# Design review: a minibinder against invertebrate-type lysozyme

The target is an invertebrate-type lysozyme from Neoheterodontei.

Target sequence: METVSVEEGLDFAPGMVSQKCLLCMCKLESGGCKPIGCRMDVGSLSCGYFQIKQPYWIDCGKPGKDWKSCSNDINCSSKCVQQYMKRYATHYRCPLNCEGFAREHNGGPNGCHSSRTLKYWELLQKIPGCKGVKFS

Starting binder sequence: MTKEESFAFFMRISVDLLKGEASEESKRLLRALRDAYDHEEMKAFAKKHNLEWYDAEFARKLARYALRQQ

Folding the sequences together gives this model.
């Protein structure tokens, strides 16, 4: 069994979301960018590096073998985030920057425009090295 | 304390922990927030500390990160 640190796995899937933005989201979601398995989160399970819920995984195109295994794989889960943003961030005209993507990740299809997700963005910027990540 | 002030407080003590400046009481509060794993425990924590439900989940994300850096 191999645990992959963020430094070793800085090769997230490519796409609209920058590697640094994905790293910051990964750190916040899994407490340091780790394959932490599933945890109950607001009435349903969130799994893995980016704490992906099953509907999110379905919406990003169901990459990998299944929801839970994809969520715990750094490449598959980051690919899911990239595909989710390509689908929803562009459709809902989110700002195409880390703030837009992070808020969309937290709030779902129209999350980048929801006032509630501003608090998520504030939290992300408290992660060391993540202040100002909005433009990347 | 208002709900917004409570949220700001939990964010502040998480940042204090990241800076190595958190009191022992702050650390105990952050561990309690991390460990309120199931729905009922988190609901009780949020009520006790006058937090909106989603604010408690947000604060927990940062608390989890900060505790793991120790």
């Amino acid at each position: 069994m191999e645990t992959v640190s963020v430094e070793e796995g800085l090769d997230f899937a490519p796409g609209m979301v920058s590697q640094k933005c994905l790293l910051c989201m990964c750190k916040l979601e899994s407490g340091g960018c780790k394959p932490i398995g599933c945890r109950m989160d607001v009435g349903s399970l969130s799994c893995g590096y980016f704490q992906i819920k099953q509907p999110y995984w379905i919406d990003c195109g169901k990459p990998g073998k299944d929801w839970k295994s994809c969520s715990n794989d750094i490449n598959c889960s980051s690919k899911c985030v990239q595909q989710y943003m390509k689908r929803y961030a562009t459709h809902y005209r989110c700002p195409l920057n880390c703030e837009g993507f992070a808020r969309e990740h937290n709030g779902g299809p129209n999350g980048c425009h929801s006032s509630r997700t501003l608090k998520y963005w504030e939290l992300l910027q408290k992660i060391p090295g993540c202040k100002g990540v909005k433009f990347s | 304390m208002t709900k917004e002030e409570s949220f700001a407080f939990f964010m502040r003590i998480s940042v204090d922990l990241l800076k190595g400046e958190a009191s022992e009481e702050s650390k105990r509060l952050l561990r309690a927030l991390r460990d309120a794993y199931d729905h009922e425990e988190m609901k009780a924590f949020a009520k006790k500390h006058n937090l909106e439900w989603y604010d408690a989940e947000f604060a927990r994300k940062l608390a989890r990160y900060a505790l793991r850096q120790q």

Every structure and outcome here reflects a computed prediction of the interface, with nothing measured at the bench.

## Helices 1 and 4 and their target partners

The first candidate changes Arg68 to Glu in binder helix 4, and it is predicted to bind far worse than the starting design, which serves as the initial reference. Arg68 rests against target Gly31, in a loop, whereas the variant cannot be placed reliably on the target. The reversed charge may be responsible, but this modest contact does not explain so large an effect.

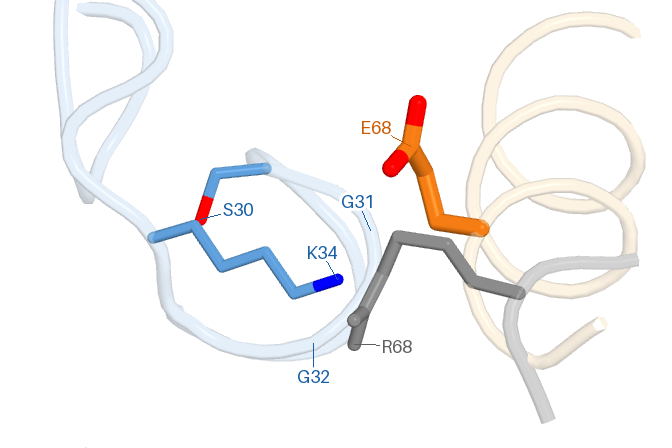
Binder Arg68 to Glu, with the old side chain in gray, the new one in orange, and target Ser30, Gly31, Gly32 and Lys34 in blue. The close-ups each come from a single predicted structure, whose polar contacts are dashed; some don't hold up in repeat predictions, and the text doesn't count them.

Tyr54 to Asp, also in helix 4, underperforms heavily in silico. The tyrosine lies against target Val42 and Arg116, and with aspartate no dependable complex emerges. An acid might seem a natural partner for arginine, but the result suggests that the broad surface of the ring matters more.

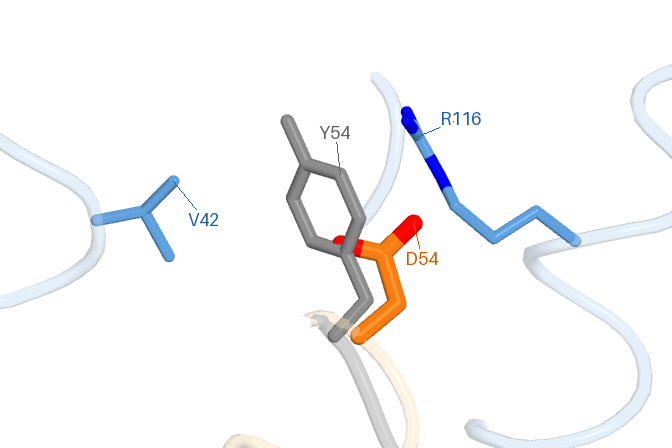
Binder Tyr54 to Asp, overlaid on the reference pose, with target Val42 and Arg116.

Changing Lys61 to Glu, midway along helix 4, gives much worse predicted binding. The lysine contacts target Leu28 and Tyr120 and forms a salt bridge with target Glu29. The variant's placement is uncertain, plausibly because an attractive charge pair would become a repulsive one.

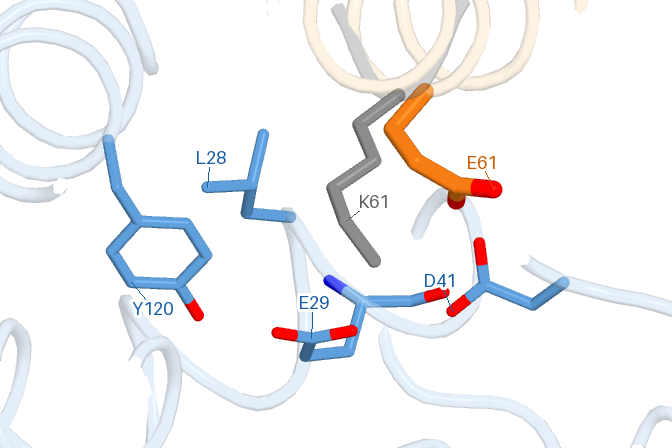
Binder Lys61 to Glu, overlaid on the reference pose, with target Leu28, Glu29, Asp41 and Tyr120.

Asp55 to Glu in helix 4 is predicted to bind worse. Asp55 sits against target Lys119 and forms a salt bridge with it, while the variant has no well-defined binding mode. Glutamate keeps the charge and adds a methylene group, so the pairing probably depends on reach as well as charge.

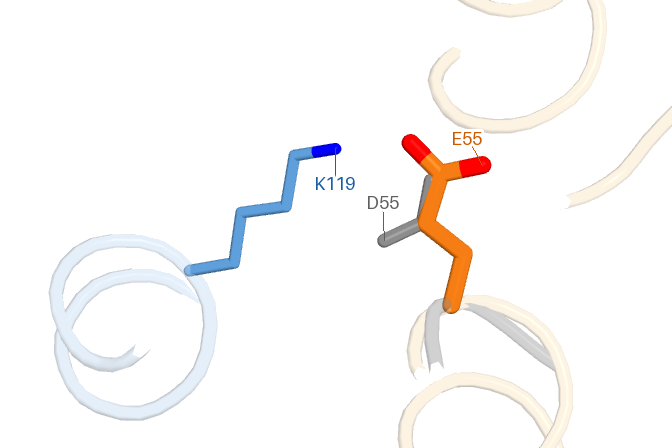
Binder Asp55 to Glu, overlaid on the reference pose, with target Lys119.

In helix 1, Glu4 to Leu underperforms by a wide margin in silico. Glu4 also forms a salt bridge with target Lys119, which leucine cannot do, and the modelled complex becomes unreliable. Binder Asp55 alone appears insufficient to secure this lysine.

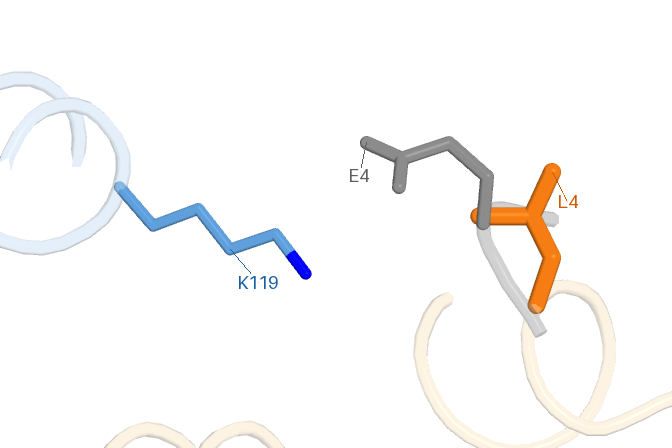
Binder Glu4 to Leu, beside target Lys119.

Back in helix 4, Lys61 to Gly is predicted to bind far worse. Glycine has no side chain to meet target Leu28, Glu29 or Tyr120, and the binder finds no convincing position. Repulsion therefore seems unnecessary for a loss here, although glycine may also destabilize the helix.

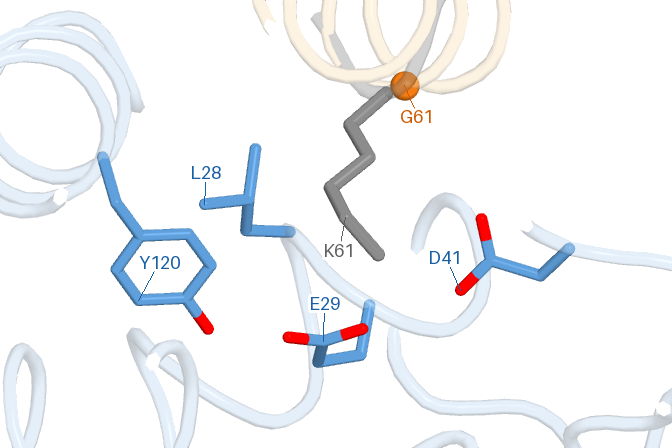
Binder Lys61 to Gly, overlaid on the reference pose, with target Leu28, Glu29, Asp41 and Tyr120.

The candidate with Ala59 to Ile in helix 4 strongly underperforms in silico. Ala59 only grazes target Leu123, and the variant yields no trustworthy arrangement, so the contacts offer little explanation. A larger, branched side chain may crowd the binder's own helices.

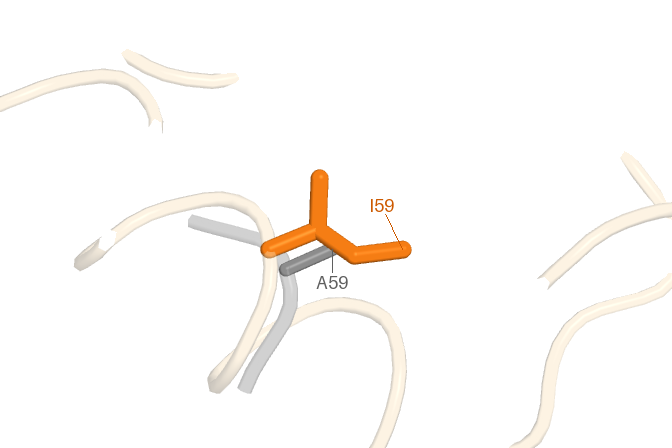
Binder Ala59 to Ile, overlaid on the reference pose, with no target residue near enough to draw.

With Tyr65 to Ser, further along helix 4, predicted binding is much worse. The tyrosine spans target Lys27 and the loop residues Gly31, Gly32, Ile127 and Pro128, whereas the serine variant cannot be positioned with confidence. Serine retains a hydroxyl but is presumably too small to bridge this surface.

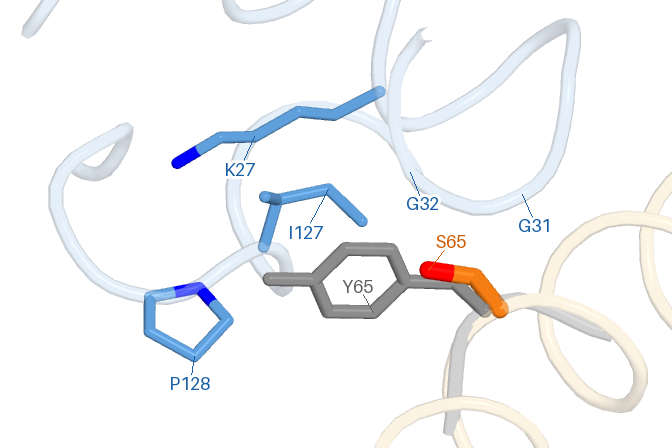
Binder Tyr65 to Ser, overlaid on the reference pose, with target Lys27, Gly31, Gly32, Ile127 and Pro128.

Lys61 to Gln greatly underperforms in silico, leaving the starting design as the reference. Glutamine could in principle keep some contact with target Leu28 and Tyr120, but it cannot form the salt bridge to Glu29, and no clear binding mode appears. Glutamate, glycine and glutamine all remove the positive charge, which points to that charge as the important feature.

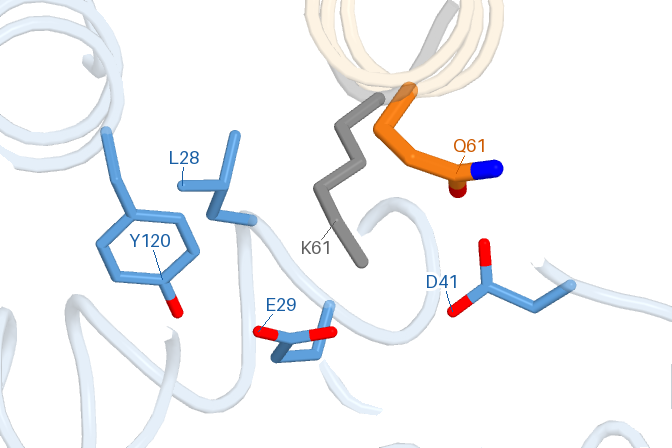
Binder Lys61 to Gln, overlaid on the reference pose, with target Leu28, Glu29, Asp41 and Tyr120.

## The target's Met40 strand and the interface rim

Met42 to Gln, in binder helix 3, is predicted to bind far better and becomes the reference. The methionine has no consistent contact with the target, while glutamine lies against target Met40 and hydrogen bonds to its backbone. An amide suits the exposed backbone groups of a strand and probably supplies an extra anchor. Elsewhere, binder Glu57 gains contact with target Asp41 and binder Lys61 settles against target Glu29, while binder Arg64 loses its hydrogen bond to the Glu29 backbone.

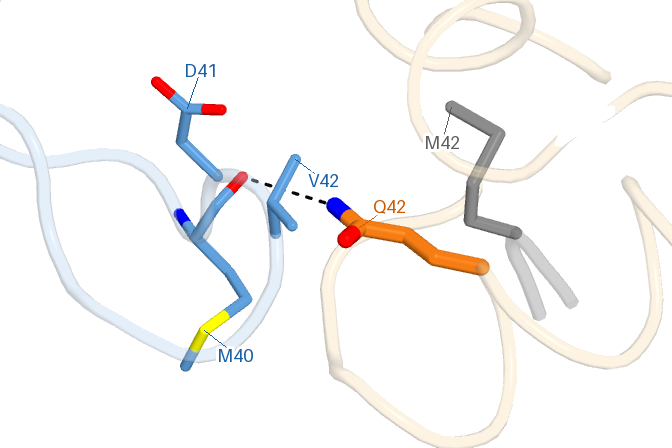
Binder Met42 to Gln, with target Met40, Asp41 and Val42.

Against this new reference, Trp53 to Asp in helix 4 underperforms severely in silico. The tryptophan covers target Val42, and with aspartate the binder's location becomes uncertain. A small, charged group is likely a poor partner for this hydrophobic loop residue.

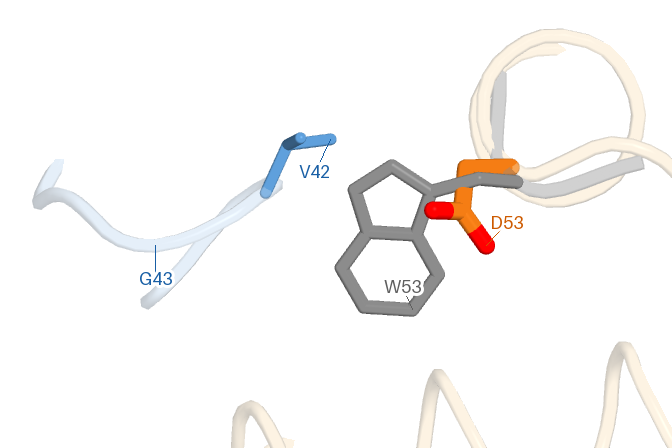
Binder Trp53 to Asp, with target Val42 and Gly43.

Shortening Leu18 to Ala in helix 1 leads to far worse predicted binding. Leu18 makes only glancing contact with target Lys126, yet the variant gives no reliable complex. Target contacts do not account for this, and the leucine may instead support the binder's fold.

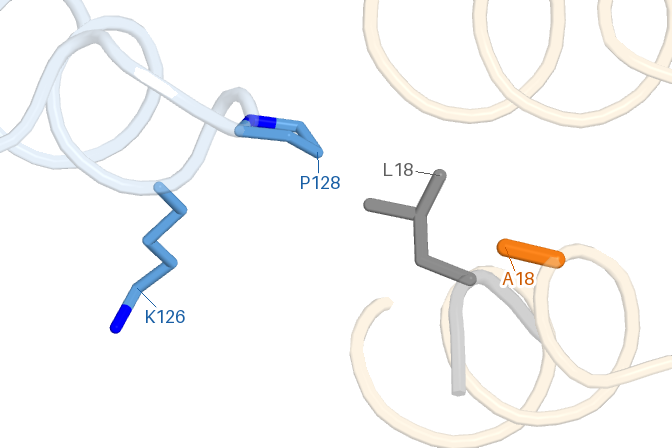
Binder Leu18 to Ala, with target Lys126 and Pro128.

Arg64 to Glu in helix 4 is predicted to bind much worse. Arg64 touches target Gly31 and sits near the like charge of target Arg39, so an acid looks attractive on paper, but the variant has no settled placement. One possibility is that glutamate is repelled by nearby target Glu29.

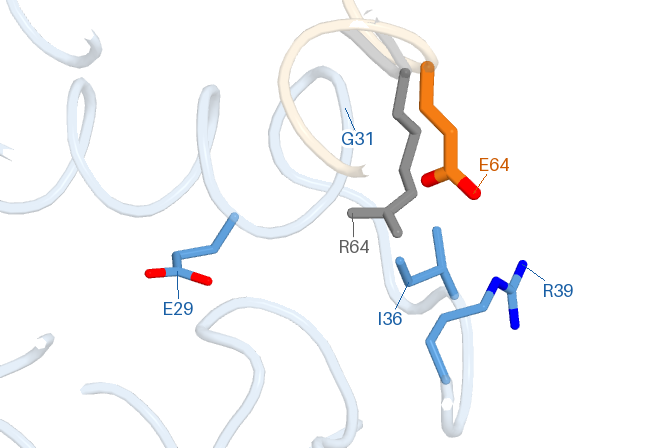
Binder Arg64 to Glu, overlaid on the reference pose, with target Glu29, Gly31, Ile36 and Arg39.

Enlarging Tyr65 to Trp produces a candidate that underperforms sharply in silico. The tyrosine's fit among target Lys27, Gly31, Gly32, Ile127 and Pro128 gives way to an ill-defined complex. Together with the serine result, this suggests a site selective for size and shape, where aromatic character alone is not enough.

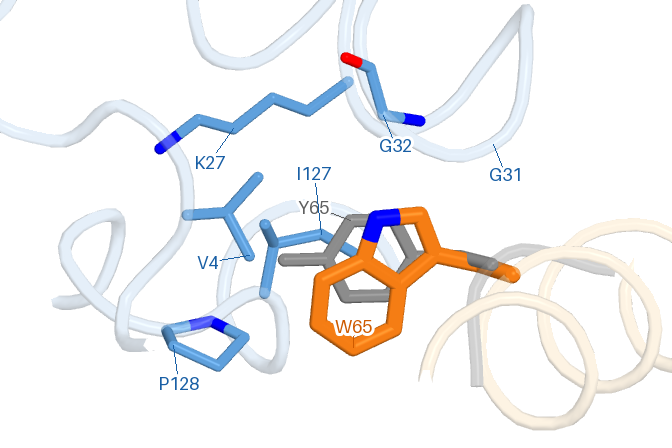
Binder Tyr65 to Trp, with target Val4, Lys27, Gly31, Gly32, Ile127 and Pro128.

## Around target Leu123 and Val42

Phe58 to Ile in helix 4 outperforms the reference in silico and is carried forward with Gln42. Phenylalanine contacts target Asn106, Arg116, Lys119, Tyr120 and Leu123, while isoleucine keeps only Lys119, Tyr120 and Leu123. Binder Arg64 also regains its hydrogen bond to the backbone of target Glu29. The more compact hydrophobic side chain may let helix 4 seat better, despite touching less of the target.

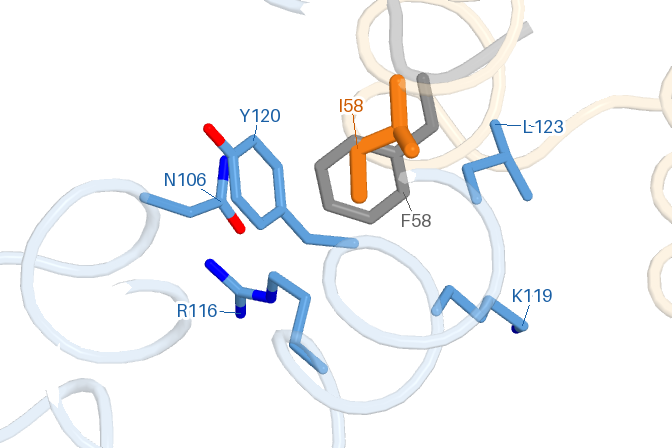
Binder Phe58 to Ile, with target Asn106, Arg116, Lys119, Tyr120 and Leu123.

On that background, Gln42 to Phe in helix 3 is predicted to bind far worse. The ring meets target Val42 but gives up both the contact and the backbone hydrogen bond with Met40. Binder Tyr54 loses target Val42, binder Glu57 no longer rests against target Asp41, and binder Arg64 is no longer near target Arg39. The ring seems to displace a neighbor from Val42 while sacrificing a polar anchor.

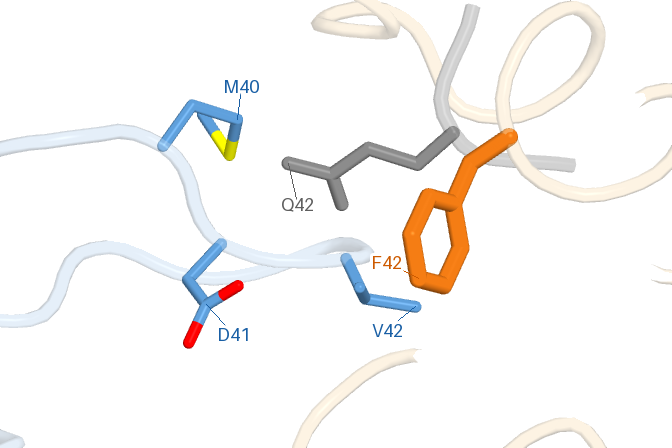
Binder Gln42 to Phe, with target Met40, Asp41 and Val42.

Trp53 to Lys in helix 4 underperforms by a large margin in silico. Lysine only brushes target Val42, which tryptophan covers. Binder Arg60 gains a salt bridge with target Asp41 and binder Arg64 parts from target Arg39, but binder Gln42 no longer nestles against target Met40. As with aspartate here, the likely cost is lost hydrophobic cover, which the new charge pair does not repay.

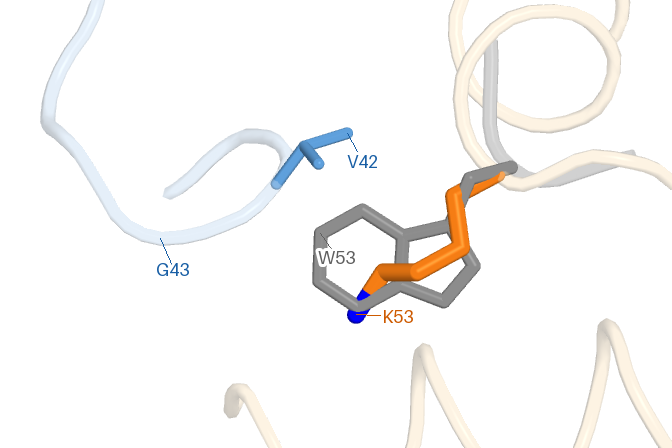
Binder Trp53 to Lys, with target Val42 and Gly43.

Trimming Met11 to Ala in helix 1 gives better predicted binding, and this candidate becomes the reference. Methionine reaches target Glu122, Leu123 and Lys126, whereas alanine touches only Leu123. No new contact explains the gain, though a small, helix-favoring residue may fit more easily against the target helix than a long, flexible one.

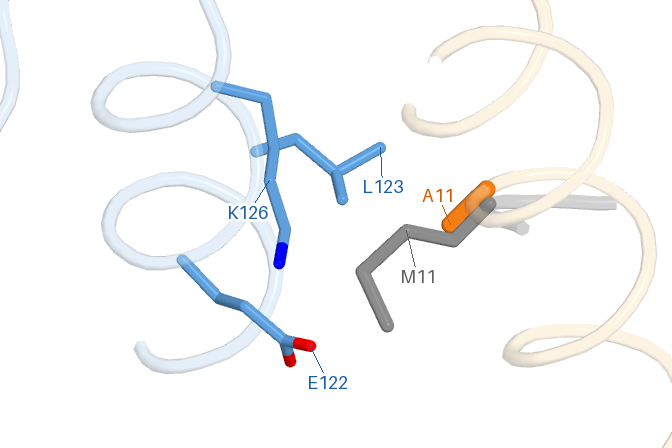
Binder Met11 to Ala, with target Glu122, Leu123 and Lys126.

Gln42 to Asp underperforms the updated reference in silico. Glutamine's hold on target Met40 is replaced by no lasting contact, and binder Ala11 loses touch with target Leu123. Aspartate is shorter and, like methionine and phenylalanine, lacks a side-chain hydrogen bond donor, so the position appears to need glutamine's amide and reach.

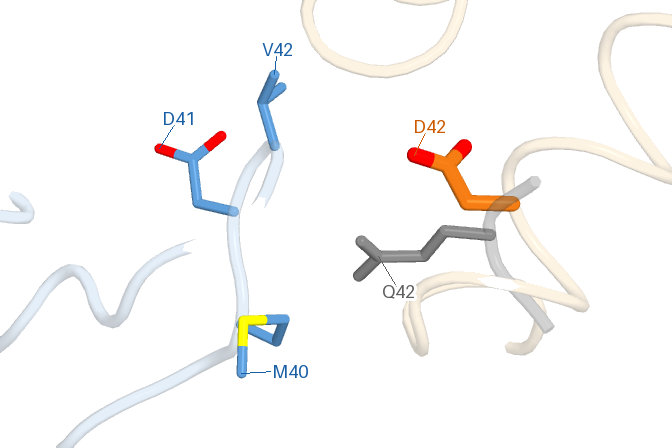
Binder Gln42 to Asp, with target Met40, Asp41 and Val42.

## The interface as a whole

The best design combines Met11 to Ala, Met42 to Gln and Phe58 to Ile. It is predicted to bind far better than the starting design, and its interface is modelled with confidence.

Final binder sequence: MTKEESFAFFARISVDLLKGEASEESKRLLRALRDAYDHEEQKAFAKKHNLEWYDAEIARKLARYALRQQ

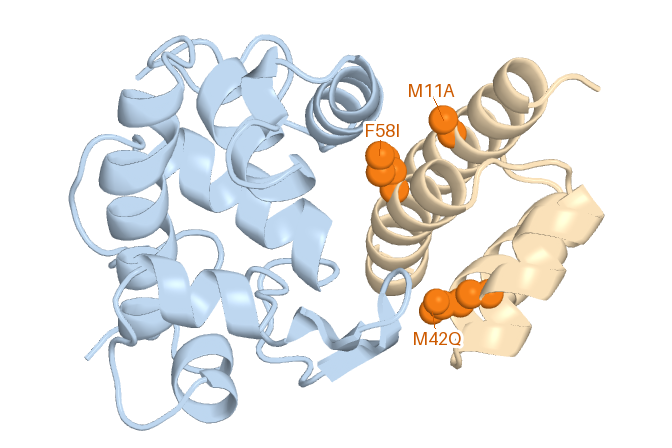
The final complex, with the target in pale blue, the binder in pale orange, and the substituted binder side chains Ala11, Gln42 and Ile58 as orange spheres.

The predictions favor an interface carried by binder helix 4, with support from helices 1 and 3. The preferred polar anchors are binder Lys61 opposite target Glu29, binder Glu4 and the short acid Asp55 at target Lys119, and binder Gln42 at the backbone of target Met40.

For packing, they favor the binder aromatics Trp53 and Tyr54 at target Val42 and Arg116, and Tyr65 between the target loops bearing Gly31 and Pro128. Facing target Leu123, the compact binder residues Ile58 and Ala11 do better than their bulkier predecessors. Binder Phe7, Val15 and Leu62 also line that target helix, but no candidate tests them.

The predictions disfavor removing the charge at binder positions 4 or 61, charged residues at 53, acids at 42, 54, 64 or 68, a hydrophobic residue at 42, and a much smaller or larger side chain at 65. They also favor keeping binder Leu18 and Ala59, however little of the target these touch.